The target is a eukaryotic Tubulin/FtsZ 2-layer sandwich domain-containing protein.

Target sequence: MSGVTTCLRFPGQLNSDLRKLAVNMVPFPRLHFFMVGFAPLTSRGAHSFRAVTVPELTQQMFDPKNMMAAADFRNGRYLTCSAIFRGKVSMKEVEDQMRNIQNKNSSYFVEWIPNNVQTALCSIPPRGLKMSSTFVGNSTAIQELFKRVGEQFTAMFRRKAFLHWYTGEGMDEMEFTEAESNMNDLVSEYQQYQDAGVDEEEEEYEEENPAEEE

Starting minibinder sequence: GHRMRRLREILRGFSKQLVAENLAEHPKDAKRLAAKVDLLFDGDEGEQDAATMSIFNAYVYYRAKGDEKPSNALQDVLVTFQMFRSEKAEAEQ

Folding the sequences together gives this model.
Amino acid sequence: MSGVTTCLRFPGQLNSDLRKLAVNMVPFPRLHFFMVGFAPLTSRGAHSFRAVTVPELTQQMFDPKNMMAAADFRNGRYLTCSAIFRGKVSMKEVEDQMRNIQNKNSSYFVEWIPNNVQTALCSIPPRGLKMSSTFVGNSTAIQELFKRVGEQFTAMFRRKAFLHWYTGEGMDEMEFTEAESNMNDLVSEYQQYQDAGVDEEEEEYEEENPAEEE
Amino acid sequence: GHRMRRLREILRGFSKQLVAENLAEHPKDAKRLAAKVDLLFDGDEGEQDAATMSIFNAYVYYRAKGDEKPSNALQDVLVTFQMFRSEKAEAEQ
Repeated sequence: MSGVTTCLRFPGQLNSDLRKLAVNMVPFPRLHFFMVGFAPLTSRGAHSFRAVTVPELTQQMFDPKNMMAAADFRNGRYLTCSAIFRGKVSMKEVEDQMRNIQNKNSSYFVEWIPNNVQTALCSIPPRGLKMSSTFVGNSTAIQELFKRVGEQFTAMFRRKAFLHWYTGEGMDEMEFTEAESNMNDLVSEYQQYQDAGVDEEEEEYEEENPAEEE
Repeated sequence: GHRMRRLREILRGFSKQLVAENLAEHPKDAKRLAAKVDLLFDGDEGEQDAATMSIFNAYVYYRAKGDEKPSNALQDVLVTFQMFRSEKAEAEQ
């Protein structure tokens, strides 16, 4: 048993929290995949639960090293995100720090979704910590992970199709093609919204029927 | 339905292959995590949550060591499972 499992826990209530947030976090029905970050992360070598400050929590939770999906937010744009601070924290201090992060990184948040960064406080700290934060981001950068998974999936299918062993363990070609197509469509939709809002061709928008919204 | 059962089997096999290929230099972890992949796709919700936690903790461990091959593979397993849950939820309305 590695020491990682004793130092870090991924609570099951995250899934419950995500369901409660879905209305605010999912501006487009197919784009419901989240980058989740935690602060602080307890490493194997850090067994003490020292006090951290709100600025430290805020910076840590946006750090790609603290995210379950280690995509770089600078390669995409956040459509929506939420930060949940737990413990005895000042609402004013949290609001100041969240505003500072947004101001310093304004190009990595879409401007065409108003109020797309939300903050919540819970006074009850997690077990073993005085304060913590959870970040949930719906970023177009997550398409990078889907691209990588798709490439690995296609490579595996091609190897198994070549080997002829697949009749007993094999993939149905239709089922493979459907899965591959769904993933490519998802990546395409993320890219379209990543490019949206930077486009200054509002007349073109008004003349076009956005295919993915129909 | 039948389609969702076949998709689950395909994605479980893909995920087990990712573990086998990318954690070959860590045989104890490869064996343990392959068993967790089975629970991830075939277990009840409590088993799935526990397997998710085990795989995520291993991902964090390898990422902290700078060992990208195992950490990327474990991340891809988690993403694959999220995709499966999304397809299952859509099929059930």

All structures and binding outcomes here are computed predictions, not measurements.

The first mutant has phenylalanine in place of Tyr59, a residue in binder helix 3 that rests on target Met68 and hydrogen-bonds to the backbone of Met67 and Met68. The substitution is predicted to leave an about equally good binder, so the starting design remains the parent, the best design so far. The ring still meets Met68, which suggests that the hydroxyl is dispensable.

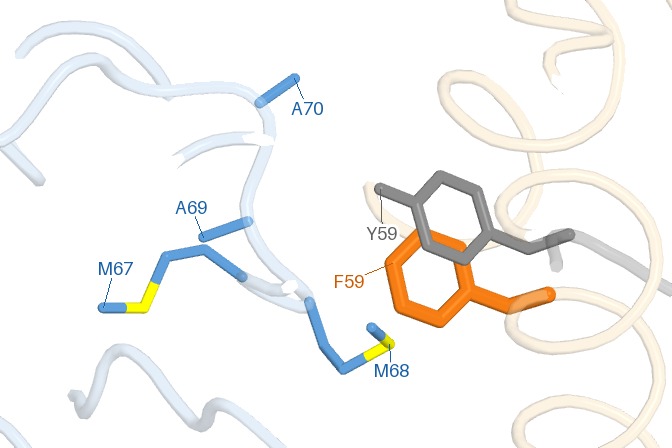
Phenylalanine in place of Tyr59, with the old side chain gray, the new one orange, and target Met67, Met68, Ala69 and Ala70 blue. The close-ups each come from a single predicted structure, whose polar contacts are dashed; the text counts only contacts that most of the models share.

Next comes tyrosine in place of Gln82, in binder helix 4, where the glutamine only grazes target Phe33 and Met68. Introduced into the parent, it has no appreciable effect on predicted binding and is not kept. The tyrosine lies against target Leu8 and Phe33, but this extra contact apparently adds little.

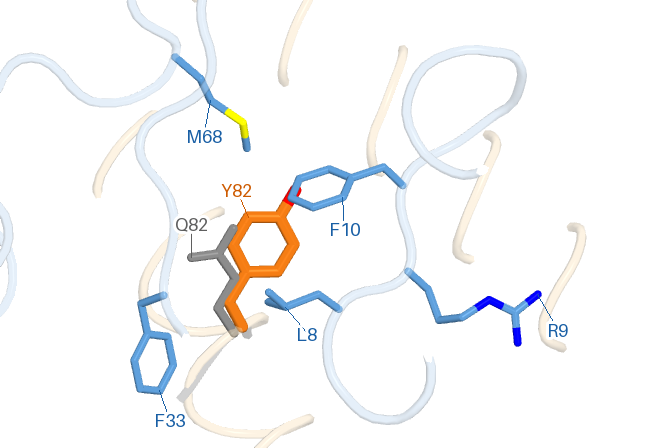
Tyrosine in place of Gln82, near target Leu8, Phe33 and Met68.

Arginine in place of Phe56 removes a helix 3 ring that sits against target Phe38 and Met68. With this substitution, the target is expected to find the binder a tighter partner, and the mutant becomes the parent. Arg56 contacts target Leu8 and Met68, and binder Val60 now reaches Met68 too. A flexible side chain may let the helix settle more closely than the rigid ring allows.

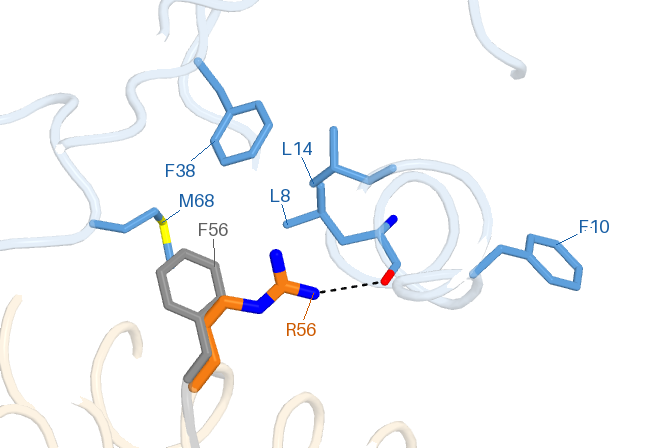
Arginine in place of Phe56, among target Leu8, Phe38 and Met68.

Leucine in place of Glu21 changes a helix 1 residue that forms a salt bridge with target Arg159. The computed binding call is a loss, and the parent stays. Leucine merely brushes target Met156 and cannot pair with a charge, so the missing salt bridge is the likely cost.

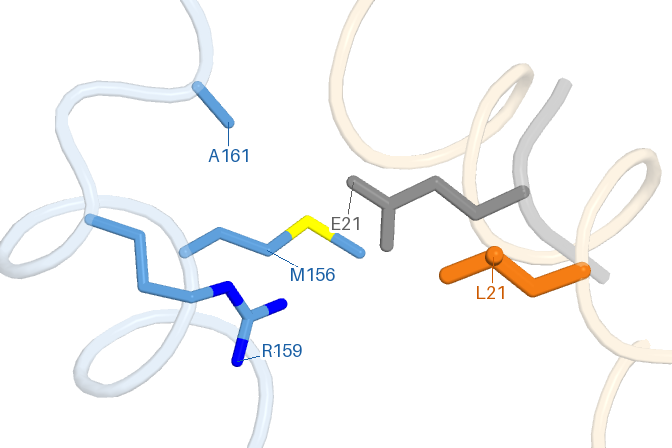
Leucine in place of Glu21, beside target Met156, Arg159 and Ala161.

A double mutant puts tryptophan in place of both Phe14 and Tyr59. In helix 1, Phe14 nestles among target Val149, Gln152, Phe153 and Met156, while Tyr59 contacts target Met68 and bonds to its backbone. The pair is predicted to leave a far weaker binder and is dropped. Trp14 trades target Val149 for Phe162, Trp59 lacks the backbone bond, and binder Gln17, Leu18 and Glu21 lose contacts. The larger ring at 14 may lift helix 1 away, though the two substitutions cannot be separated.

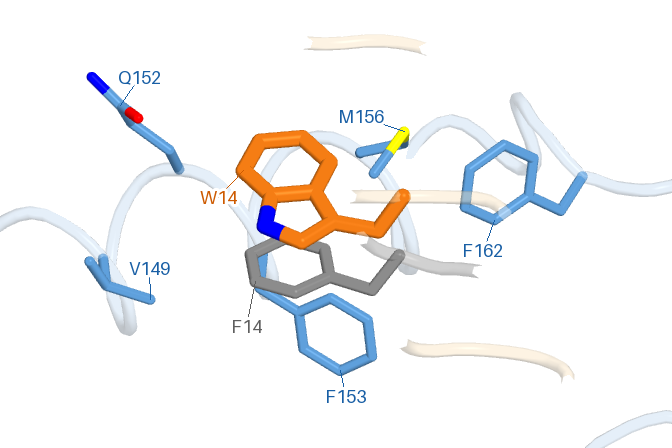
Tryptophan in place of Phe14, among target Val149, Gln152, Phe153, Met156 and Phe162.

Tryptophan in place of Gln75 alters a helix 4 residue that touches target Ala69, Ala70 and Leu145 and hydrogen-bonds to Arg148 and the backbone of Met68 and Ala70. In this binder it impairs modelled binding, so glutamine stays. The ring still touches Ala69 and Leu145 but makes none of those hydrogen bonds, which probably explains the decline.

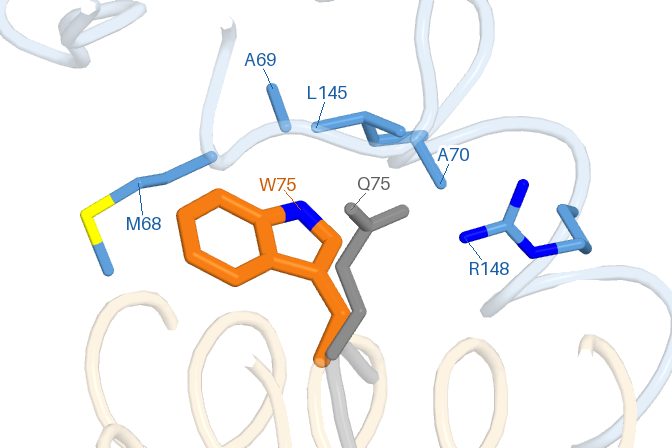
Tryptophan in place of Gln75, with target Met68, Ala69, Ala70, Leu145 and Arg148.

Serine in place of Val60 puts a small polar group where helix 3 leans on target Met68. The target is expected to find this mutant an essentially unchanged partner, and the parent is retained. Serine makes no lasting target contact, so the valine's contact seems to matter little.

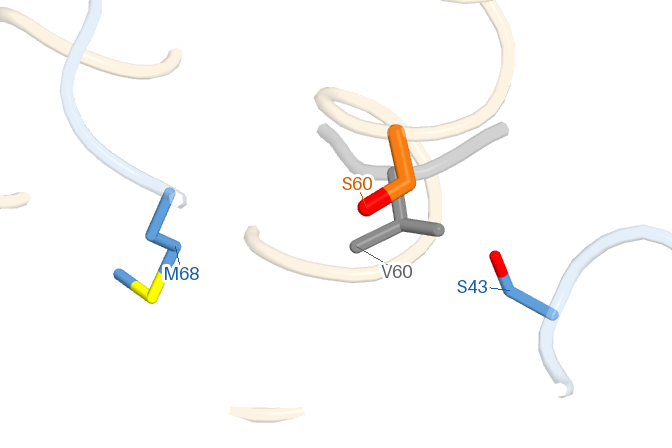
Serine in place of Val60, near target Ser43 and Met68.

Asparagine in place of Phe14 removes the ring held among target Val149, Gln152, Phe153 and Met156. The predicted binding call is a large loss, and phenylalanine stays. The mutant cannot be placed reliably on the target, so there are no new contacts to read. A short polar amide is presumably a poor match for this mostly hydrophobic patch.

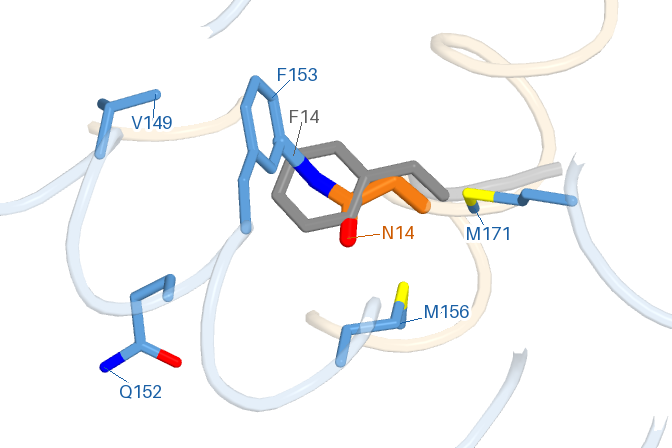
Asparagine in place of Phe14, with target Val149, Gln152, Phe153 and Met156.

Tryptophan in place of Leu18 comes together with glutamine in place of Asn72. The leucine, in helix 1, touches target Gln152 and Met156, and the asparagine, in helix 4, touches target Arg148. Together they leave a much weaker binder in the prediction, and neither is kept. Both new residues retain those neighbours, but the binder shifts and its Phe14 loses target Val149 and Gln152. Added bulk at either position could be unseating that ring.

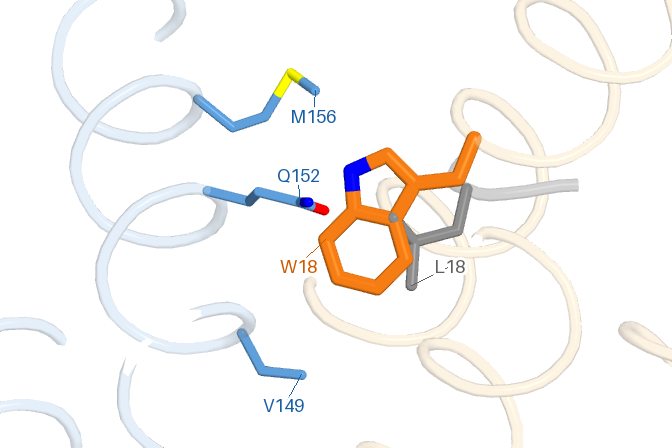
Tryptophan in place of Leu18, beside target Val149, Gln152 and Met156.

Another mutant combines phenylalanine in place of Tyr59, against target Met68, with serine in place of Asp76, a helix 4 residue that touches target Val149 and forms a salt bridge with Arg148. Introduced together, they improve predicted binding, and both pass into the parent. Phe59 rests on target Met68 and Ala69, and Ser76 hydrogen-bonds to target Gln152. Binder Glu45 gains a salt bridge with target Arg9, and binder Arg63 a bond to the Ala69 backbone. Phe59 alone is neutral in the starting design, which hints that the serine or the combination is responsible.

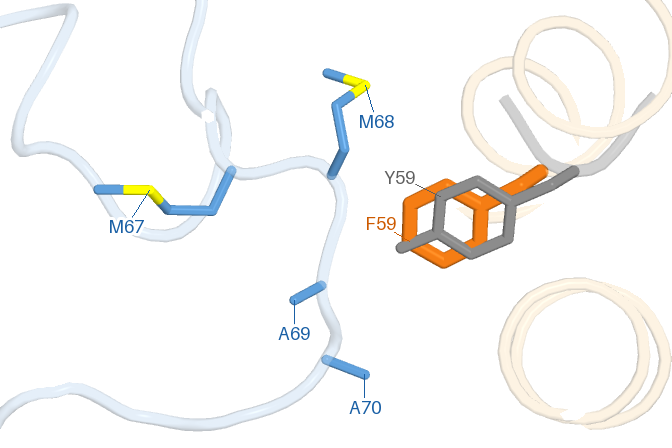
Phenylalanine in place of Tyr59, alongside target Met67, Met68, Ala69 and Ala70.

Leucine in place of Arg63 replaces a helix 3 side chain that hydrogen-bonds to the backbone of target Pro64, Lys65, Met67 and Ala69. The target is expected to find this mutant a far looser partner, so arginine stays. Leucine touches target Met68, but the binder moves and its Glu45 and Arg56 lose contacts. The arginine probably fastens helix 3 through backbone carbonyls, to which a hydrocarbon side chain cannot hydrogen-bond.

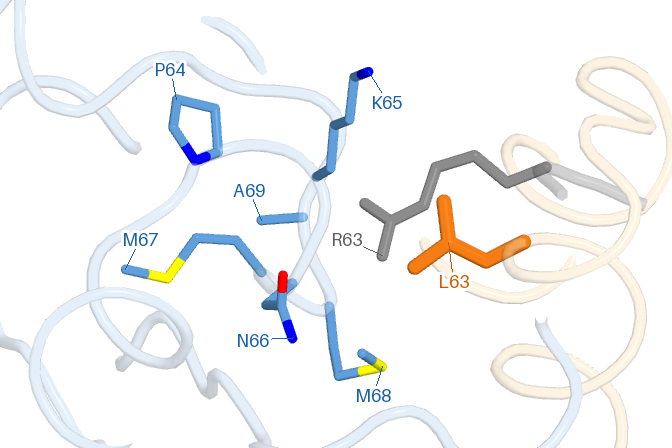
Leucine in place of Arg63, along target Pro64 through Ala69.

Tyrosine in place of Met53 is paired with leucine in place of Ala89. The methionine, in helix 3, lies on target Pro11, while the alanine, in helix 4, skims target Gly3 and Cys7. The computed binding call is no real change, and the parent stands. Tyr53 has no settled contact and Leu89 only grazes target Gly3 and Thr6, suggesting that both positions are peripheral.

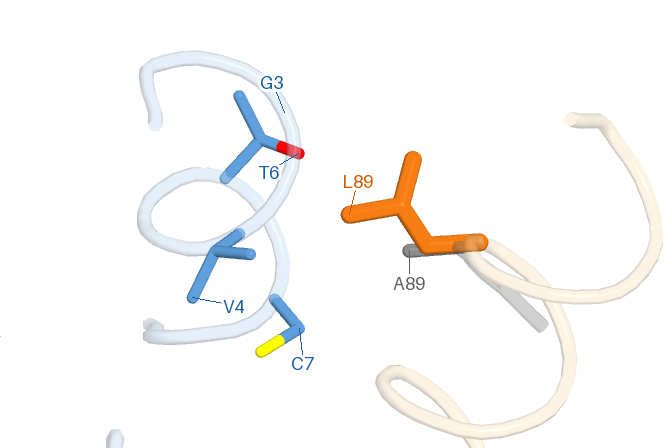
Leucine in place of Ala89, near target Gly3, Thr6 and Cys7.

Within helix 3, methionine in place of Glu45 accompanies leucine in place of Phe59. The glutamate pairs with target Arg9, and the ring covers target Met68 and Ala69. These substitutions are predicted to leave a weaker binder and are set aside. Neither new residue holds a target contact, the binder shifts, and its Asp49 also loses a salt bridge with Arg9. The missing charge, the missing ring or both could be responsible.

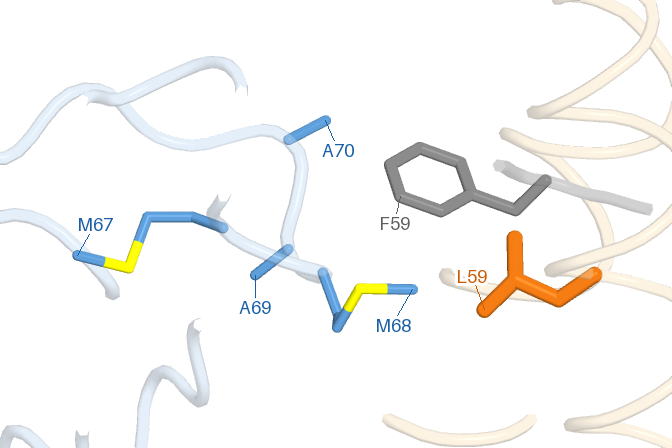
Leucine in place of Phe59, with target Met67, Met68, Ala69 and Ala70.

Glutamine in place of Leu18 makes a helix 1 contact with target Gln152 polar. Introduced into the parent, it severely impairs modelled binding and is not kept. Glutamine still touches Gln152, but the binder repositions, and its Arg6 and Ile10 change partners. The local contacts do not explain so large an effect.

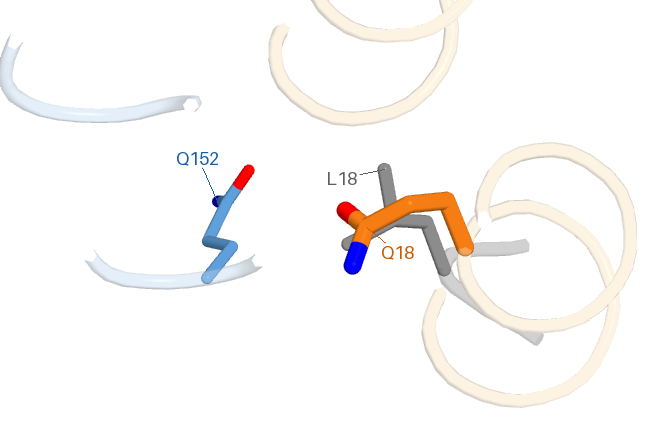
Glutamine in place of Leu18, beside target Gln152.

Phenylalanine in place of Met83 changes a helix 4 residue lying against target Phe146 and Met183. The target is expected to find this mutant a tighter partner, and it becomes the parent. The ring keeps both neighbours and adds target Ala179, Asn182 and Leu186, while binder Ile10 and Leu11 pick up new contacts. It probably fills this largely hydrophobic hollow more completely than methionine does.

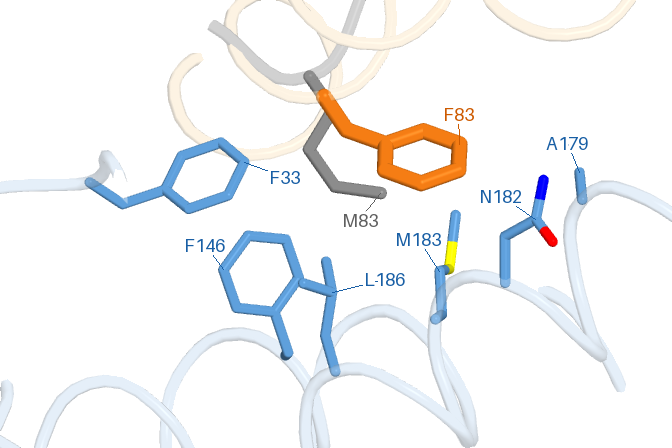
Phenylalanine in place of Met83, among target Phe146, Ala179, Asn182, Met183 and Leu186.

Tyrosine in place of Arg6 comes with histidine in place of Ser86. The arginine, in helix 1, bonds to the backbone of target Tyr166, and the serine, in helix 4, hydrogen-bonds to target His32 and touches both His32 and Phe33. The predicted binding call is a loss, so the parent stays. Tyr6 rests on target Met171 without the backbone bond, His86 keeps the His32 bond, and binder Glu45 loses its bridge to target Arg9. The lost polar contacts may matter, but neither substitution can be singled out.

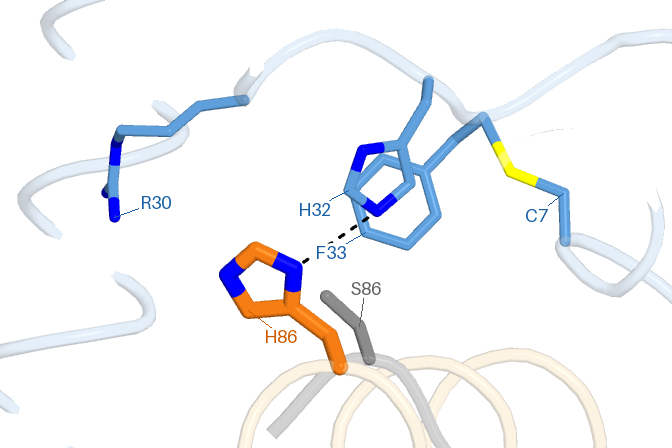
Histidine in place of Ser86, near target Cys7, Arg30, His32 and Phe33.

The best design overall carries Arg56, Phe59, Ser76 and Phe83. It is predicted to bind far better than the start, with a confidently modelled interface.

Final sequence: GHRMRRLREILRGFSKQLVAENLAEHPKDAKRLAAKVDLLFDGDEGEQDAATMSIRNAFVYYRAKGDEKPSNALQSVLVTFQFFRSEKAEAEQ

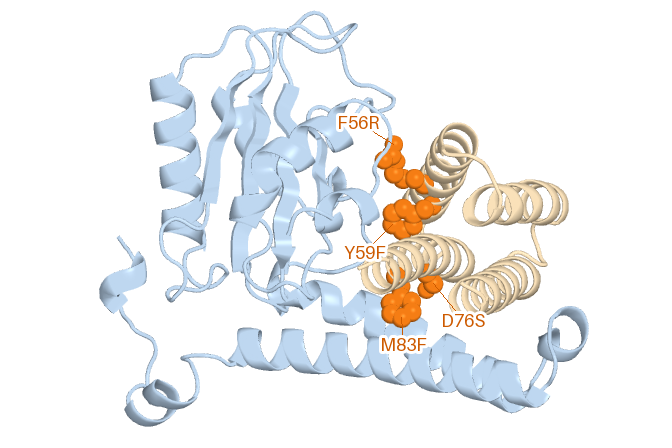
The final complex, with the target pale blue, the binder pale orange and the side chains that differ from the start as orange spheres.

For this target, the predictions favor well-fitted hydrophobic side chains against its helices: phenylalanine at binder position 14 beside target Phe153 and Met156, leucine at 18, and phenylalanine at 83 beside target Phe146 and Met183. Around the target's Met68 loop, they favor binder Arg63 and Gln75 for backbone hydrogen bonds, and arginine over phenylalanine at 56. They also favor binder Phe59 together with Ser76, glutamate at 21 facing target Arg159, and possibly glutamate at 45 facing target Arg9.

Binder positions 53, 60, 82 and 89 appear tolerant of the substitutions tried. The predictions argue against polar amides at 14 or 18, and against hydrophobic replacements at 21, 63 or 75. Tryptophan at 14, 18 or 59 and leucine at 59 also look risky, although that evidence comes only from double mutants.